# Exploring a nanobody against an archaeal OB domain

The target is an OB domain-containing protein from Archaea.

Target sequence: MKAKDLRAESKVDSIELTVTSKGEVREFSSRSGAVGKVCDCKVKDADGDELQVTLWNEEIERVQANDRIRISNGWVREWRGNLQVSAGRYGRLEVLK

Starting nanobody, numbered sequentially along the chain: QVQLQESGGGLVQAGGSLRLSCKASGIDFEVSEVTWYRQAPGKERELVALINVFGDTYTVDSVKGRFTISRDNVQNTVYLEMNNLKPEDTAVYYCNAFDSLEAVAYWGQGTQVTVSS

Co-folded model of the target and the binder:
Amino acid sequence: MKAKDLRAESKVDSIELTVTSKGEVREFSSRSGAVGKVCDCKVKDADGDELQVTLWNEEIERVQANDRIRISNGWVREWRGNLQVSAGRYGRLEVLK
Amino acid sequence: QVQLQESGGGLVQAGGSLRLSCKASGIDFEVSEVTWYRQAPGKERELVALINVFGDTYTVDSVKGRFTISRDNVQNTVYLEMNNLKPEDTAVYYCNAFDSLEAVAYWGQGTQVTVSS
């Protein structure tokens, strides 16, 4: 799939992306003591179309700027007019060599 | 078991106001991204407003200045305050919660909002 095929609030079977930059890592917590981390990355597909990938928790350390990644069984979300893709619990984020 | 229950919909005259609520069980809204969507008959579902895990909010241009999303972490509830309602706001409004820890999205059943002219 390519960026132009994506729809907000829908699944992504498979998409390959190049990370152009990593954003700031931000932490969040609940009163029950759960802690998580999030990092938004700018990415491009093979056609040069820009979008964002959201990295959650341990994914953040696995991905660096200029990496090629594949997201399988991902989820698409809209934020401020931009599409964001994340792998989620049932998806997979793979760093391509 | 995760459940999202929307409430607060109904029939209102143009220019009126409604407050929608989305109350959750089995999921913690404090670590969720919560989104209000709406779908009018014969149209695609569209995003209306979102609140992220940090409390930052986003609303689409068509409702900006009229709709406000907020969260009460103690009540595990997200609200959509809708003011100056117009007939084109008529739709079923849905709550969507993205659990940021499990990275799984959940949907509510929807609540009907009808704005008469």

Every structure here is a computed model, and every binding outcome is a prediction drawn from those models, not a measurement.

## Val31Asn

What happens when the nanobody's Val31, in CDR1, becomes a polar asparagine? The starting design is our reference, and it cannot be placed reliably on the target, so valine has no known partners.

The calculation disfavors this mutant. Its placement is also uncertain, leaving no contacts to explain why, and valine stays.

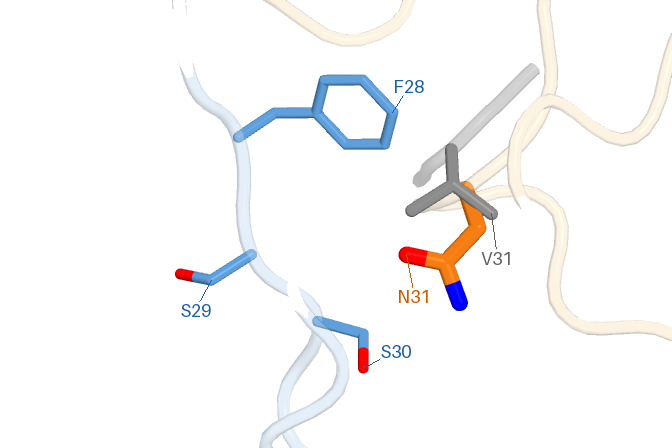
Val31Asn with target Phe28, Ser29 and Ser30; in the close-ups, the old side chain is gray, the new one orange and target residues blue. Here and below, any dashes link polar atoms that lie close in one sampled model; some don't hold up in repeat predictions, and the text doesn't count them.

## Leu101Tyr

Would an aromatic ring suit CDR3 in place of Leu101, whose contacts are likewise unknown?

The replacement is predicted to be harmless, but no help. The binding mode remains unresolved, and the reference keeps leucine.

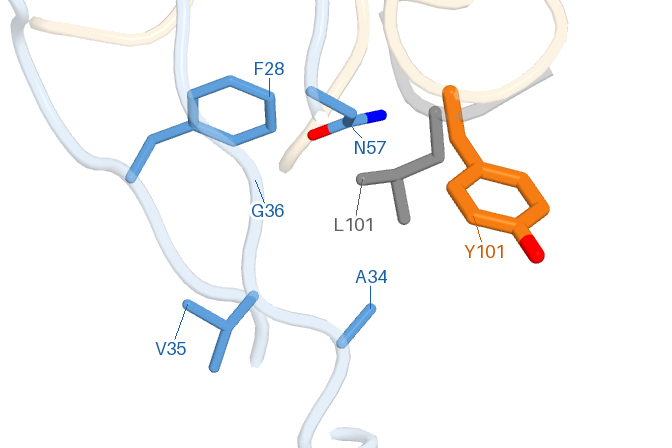
Leu101Tyr with target Phe28, Val35 and Asn57.

## Ala103Tyr

How does tyrosine fare further along CDR3, replacing the small Ala103, which has no established partners?

The calculation has no clear preference, so alanine stays. Yet the mutant does take a definite position. Tyr103 lies against target Trp56, Asn57, Gly88 and Arg89, and hydrogen-bonds to Asn57, Glu58 and the Trp56 backbone, while its own backbone pairs with that of Arg89. Why this brings no advantage is unclear.

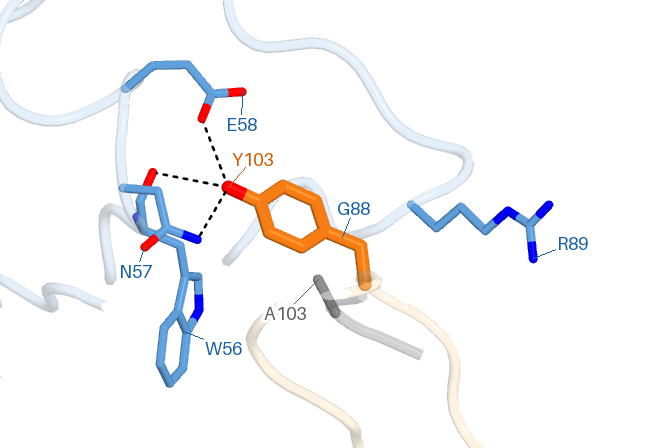
Ala103Tyr with target Trp56, Asn57, Glu58, Gly88 and Arg89.

## Glu33Asp

Does it matter if Glu33 in CDR1, also without dependable contacts, is shortened but keeps its charge?

Predicted binding is essentially unchanged. The complex is still poorly defined, and aspartate is not adopted.

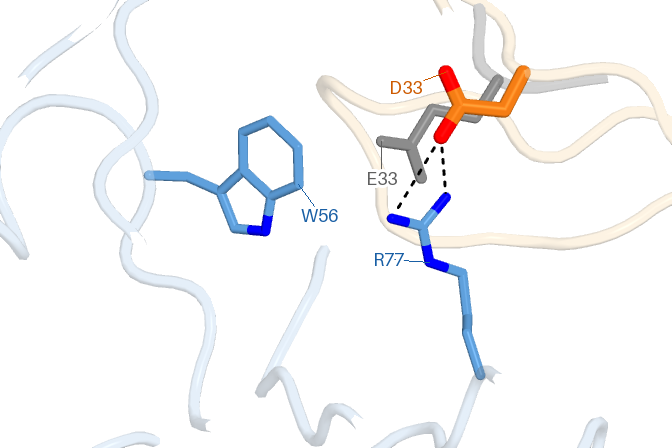
Glu33Asp with target Trp56 and Arg77.

## Ser100Ala

What comes of removing the hydroxyl from Ser100, a CDR3 residue whose surroundings are uncertain?

This mutant is favored by the calculation and becomes the reference. It settles into a defined position, with Ala100 against target Phe28 and Trp56 and its backbone hydrogen-bonded to Asn57. A methyl group probably suits these aromatic neighbors better than a hydroxyl, which is costly to strip of water.

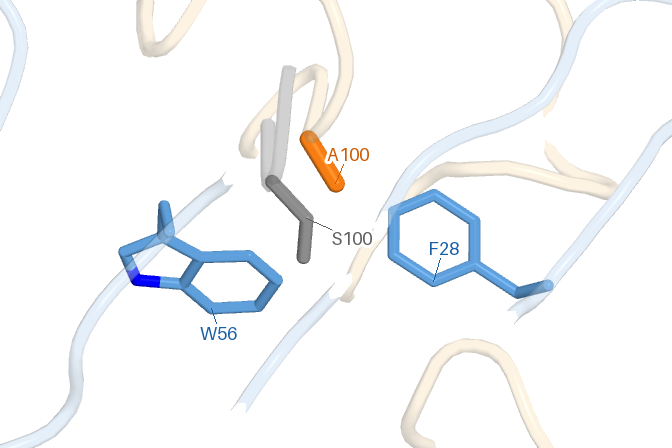
Ser100Ala with target Phe28 and Trp56.

## Phe98Tyr

Phe98, in CDR3, rests on target Trp56. What does adding a hydroxyl to its ring do?

The replacement is predicted to be harmful, and the nanobody loses its reliable placement. The site may prefer a wholly nonpolar side chain, so phenylalanine stays.

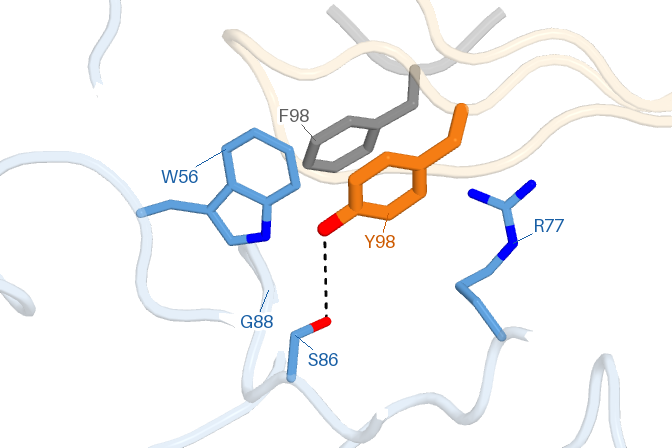
Phe98Tyr with target Trp56, Arg77, Ser86 and Gly88.

## Leu50Trp

Leu50, in CDR2, touches target Trp79. How would a much larger tryptophan do here?

It is disfavored by the calculation and dropped. Trp50 reaches target Trp79 and Arg80, but the nanobody's Tyr58 loses contact with Arg80 and Glu78, including its hydrogen bond to the latter. The bulky ring seems to displace a useful neighbor.

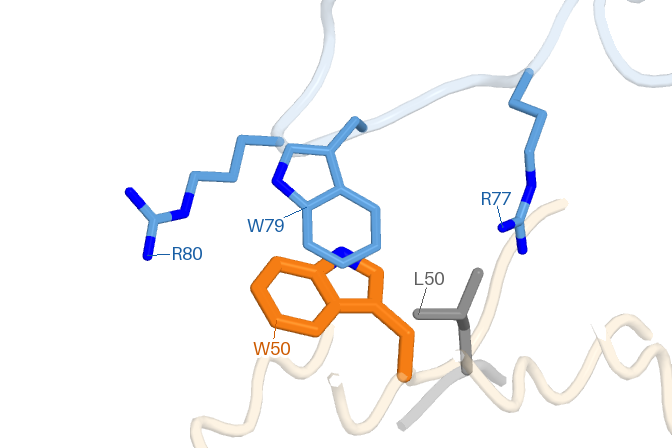
Leu50Trp with target Arg77, Trp79 and Arg80.

## Tyr58Phe

Tyr58, also in CDR2, lies along target Glu78, Trp79 and Arg80 and hydrogen-bonds to Glu78. What if it loses its hydroxyl?

The prediction is that this is harmful, so tyrosine remains. Phe58 touches only Trp79, and the nanobody's Ala103 also parts from target Arg89. The hydroxyl likely anchors the ring and helps orient the whole nanobody.

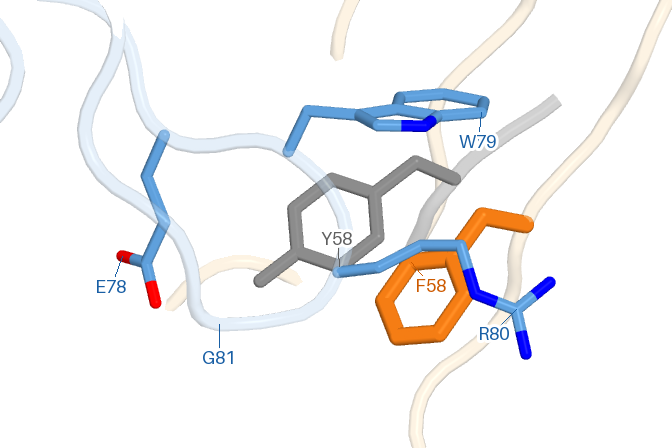
Tyr58Phe with target Glu78, Trp79 and Arg80.

## Ala103Ile

Ala103 now touches target Arg89, and their backbones are hydrogen-bonded. What would branched, hydrophobic isoleucine change?

The calculation neither favors nor disfavors it, and alanine is kept. Ile103 preserves those interactions and adds target Trp56 and Gly88. However, nanobody Ala100 loses its hydrogen bond to target Asn57, while nanobody Glu30 and Leu101 slip off target Ser30 and Val35, respectively. Gains and losses may cancel.

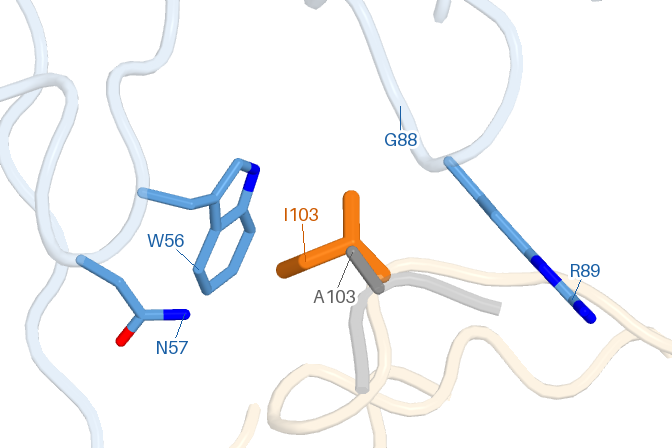
Ala103Ile with target Trp56, Gly88 and Arg89.

## Phe98Arg

How does a positively charged arginine compare with the nanobody's Phe98, which leans on target Trp56?

The mutant is disfavored by the calculation and set aside. Arg98 meets target Trp75 instead, and sits near the like charge of Arg77. Nanobody Glu102 gains contact with target Arg89, but nanobody Val31, Leu47 and Tyr58 each lose some packing. Giving up the nonpolar ring probably costs, and repulsion may add to it.

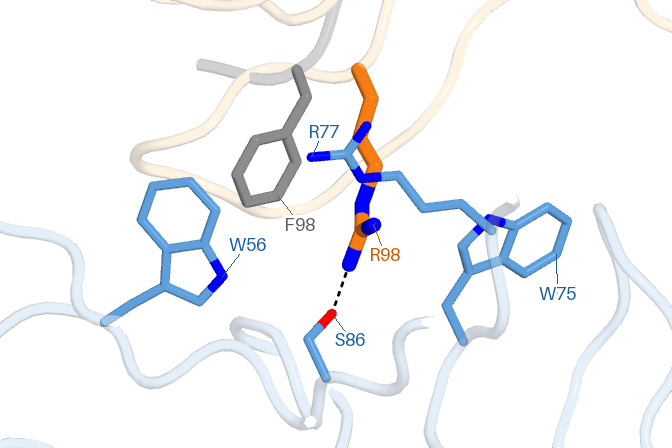
Phe98Arg with target Trp56, Trp75 and Arg77.

## Phe54Trp

Phe54, in CDR2, nestles against target Arg26, Glu27, Phe28 and Val38. What follows from enlarging its ring system?

Tryptophan is predicted to be harmful, and phenylalanine stays. The mutant cannot be positioned with confidence, so a poor fit for the larger side chain is only a guess.

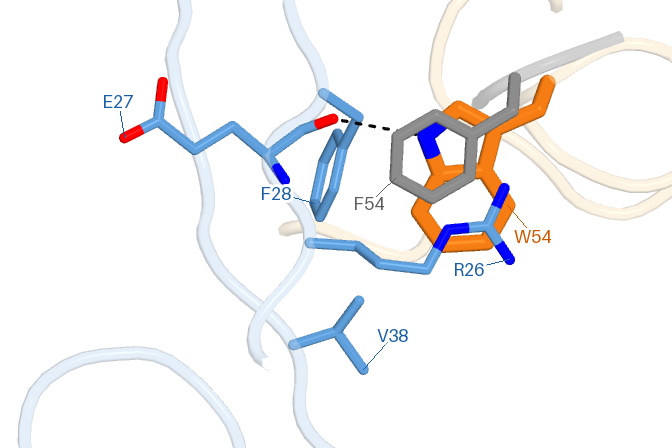
Phe54Trp with target Arg26, Glu27, Phe28 and Val38.

## Phe98Lys

How does lysine, a flexible chain ending in a charge, stand in for the nanobody's Phe98 against target Trp56?

The calculation disfavors it, and the reference is unchanged. No dependable binding mode emerges, which is consistent with this site preferring a nonpolar ring.

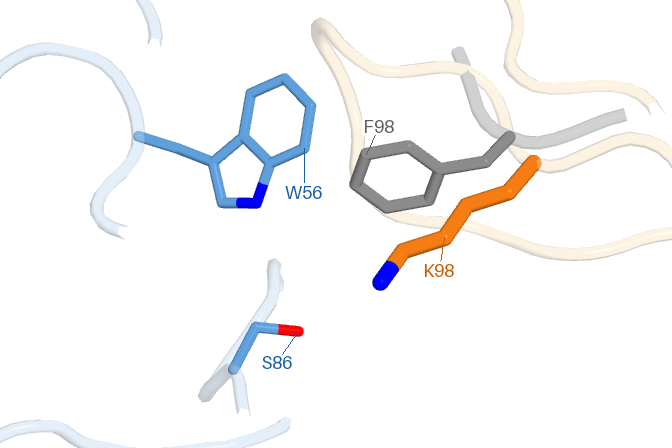
Phe98Lys with target Trp56 and Ser86.

## Glu30Tyr

Glu30, in CDR1, touches target Ser30 and forms a salt bridge with Arg31 and a hydrogen bond to its backbone. What happens with tyrosine here?

The replacement is predicted to be helpful and joins Ala100 in the reference. Tyr30 lies against target Ser30 and Arg31, while nanobody Asp28 now touches Arg31 and hydrogen-bonds to its backbone. Nanobody Thr57 gains a backbone hydrogen bond to target Arg80, though nanobody Val31 and Leu101 lose some packing. Apparently the ring's contact, with Asp28 taking over a polar role, outweighs the lost salt bridge.

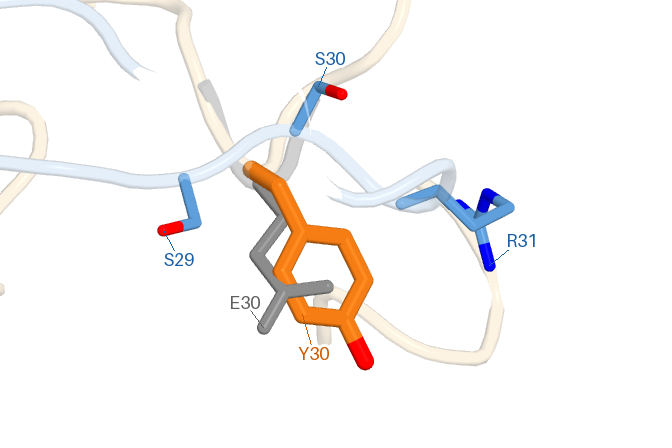
Glu30Tyr with target Ser29, Ser30 and Arg31.

## Ala103Leu

In this reference, the nanobody's Ala103 touches target Gly88 and Arg89, still pairing with the Arg89 backbone. What does leucine make of the position?

The calculation favors it, and it is carried forward. Leu103 keeps those interactions and extends to target Trp56, while nanobody Val31 regains target Ser29. Tyrosine and isoleucine also reached Trp56 without benefit, so that contact alone is no explanation. Leucine's shape may fit better, although the others were tried in earlier references.

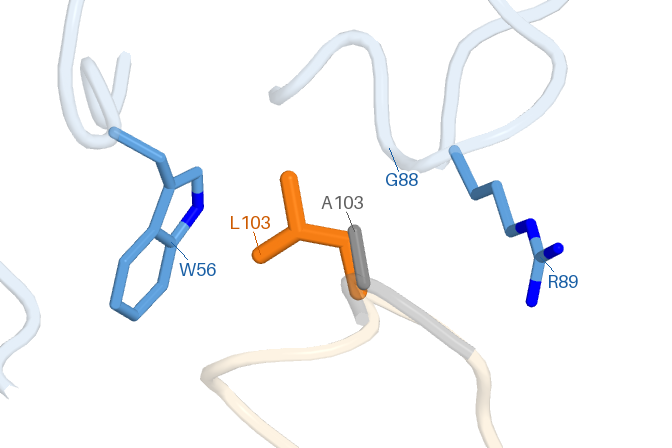
Ala103Leu with target Trp56, Gly88 and Arg89.

## Glu33Trp

The nanobody's Glu33 now forms a salt bridge with target Arg77. How does a large, uncharged tryptophan compare?

This mutant is favored by the calculation and becomes the reference. Trp33 spreads across target Val38, Trp56 and Arg77. Nanobody Asp28 gains target Ser30, and Ala100 recovers its backbone bond to target Asn57, while nanobody Val31 and Asn52 leave target Ser29 and Trp79, respectively. Covering this partly hydrophobic surface is probably worth more than the charge pair.

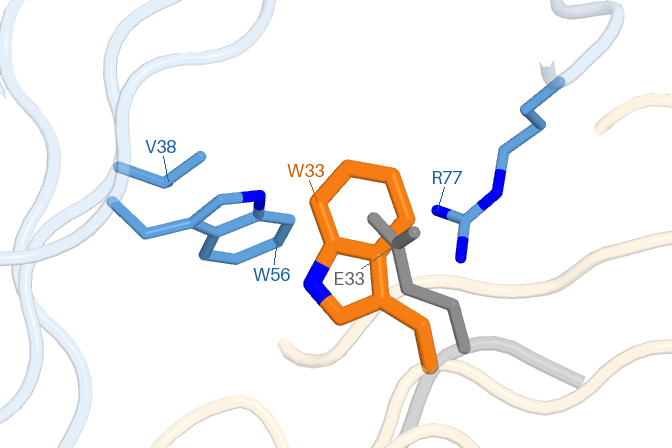
Glu33Trp with target Val38, Trp56 and Arg77.

## Val104Arg

Val104, in CDR3, touches target Arg89. What is the effect of putting another arginine beside it?

The replacement is predicted to be harmless, though without gain, so valine stays. Arg104 maintains the contact despite the like charges, perhaps because water softens their repulsion.

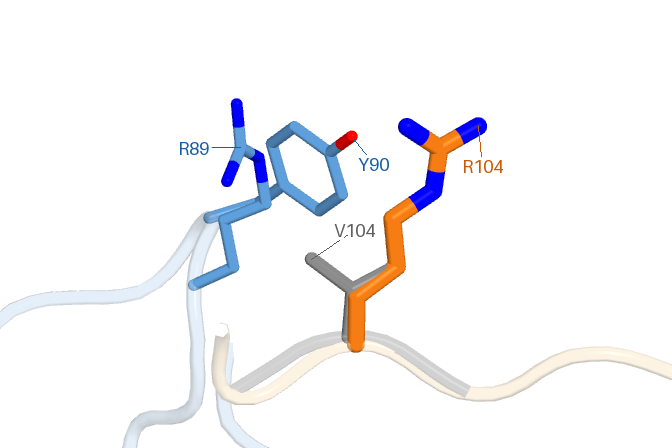
Val104Arg with target Arg89 and Tyr90.

## Phe98Gln

The nanobody's Phe98 now contacts both Trp56 and Trp75 of the target. How does polar but neutral glutamine fare?

It is strongly disfavored by the calculation and rejected. Gln98 hydrogen-bonds to target Arg77 but leaves both tryptophans. Nanobody Glu102 gains a backbone bond to target Arg89, whereas nanobody Asp28 loses target Ser30 and its bond to the Arg31 backbone, and nanobody Leu50 leaves target Arg77. Every replacement at position 98 introduces polarity, which suggests that nonpolar aromatic packing is what matters.

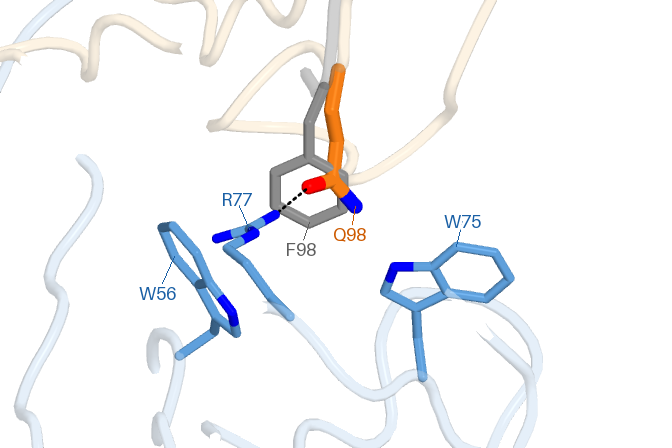
Phe98Gln with target Trp56, Trp75 and Arg77.

## What this target wants from a binder

The best design overall is Glu30Tyr + Glu33Trp + Ser100Ala + Ala103Leu. The calculation favors it by a large margin over the start and places it confidently on the target.

Final sequence: QVQLQESGGGLVQAGGSLRLSCKASGIDFYVSWVTWYRQAPGKERELVALINVFGDTYTVDSVKGRFTISRDNVQNTVYLEMNNLKPEDTAVYYCNAFDALELVAYWGQGTQVTVSS

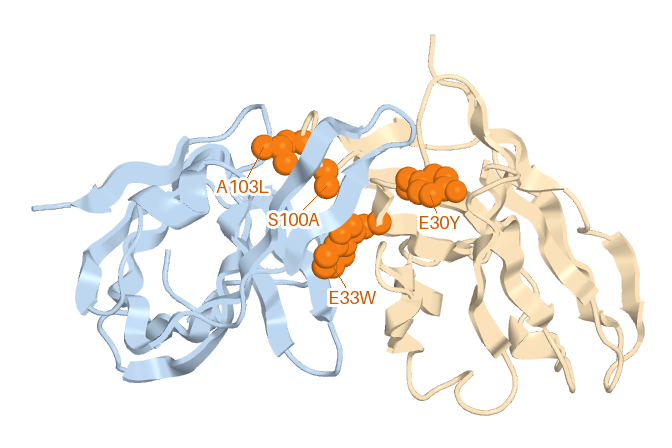
The whole final complex, with the target pale blue, the nanobody pale orange and side chains that differ from the start as orange spheres.

The predictions favor hydrophobic cover around target Trp56, supplied by the nanobody's large Trp33, nonpolar aromatic Phe98, small Ala100 and aliphatic Leu103. Around target Phe28, they favor keeping the nanobody's Phe54 and Val31.

Polar interactions surround these patches in the model. Nanobody Tyr58 appears to need its hydroxyl for target Glu78, with Leu50 beside it on target Trp79. Target Arg31 takes the ring of nanobody Tyr30 and a salt bridge from Asp28. Nanobody Asp56 and Glu102 pair with target Arg26 and Arg89, respectively, and framework Tyr37 hydrogen-bonds to target Glu9, although Asp28, Tyr37, Asp56 and Glu102 were never varied.

The predictions argue against polar or charged side chains at nanobody position 98, tryptophan at 50 or 54, asparagine at 31 and phenylalanine at 58. They also caution against treating every salt bridge as essential: at positions 30 and 33, they favor an aromatic ring against the target's arginine over a glutamate.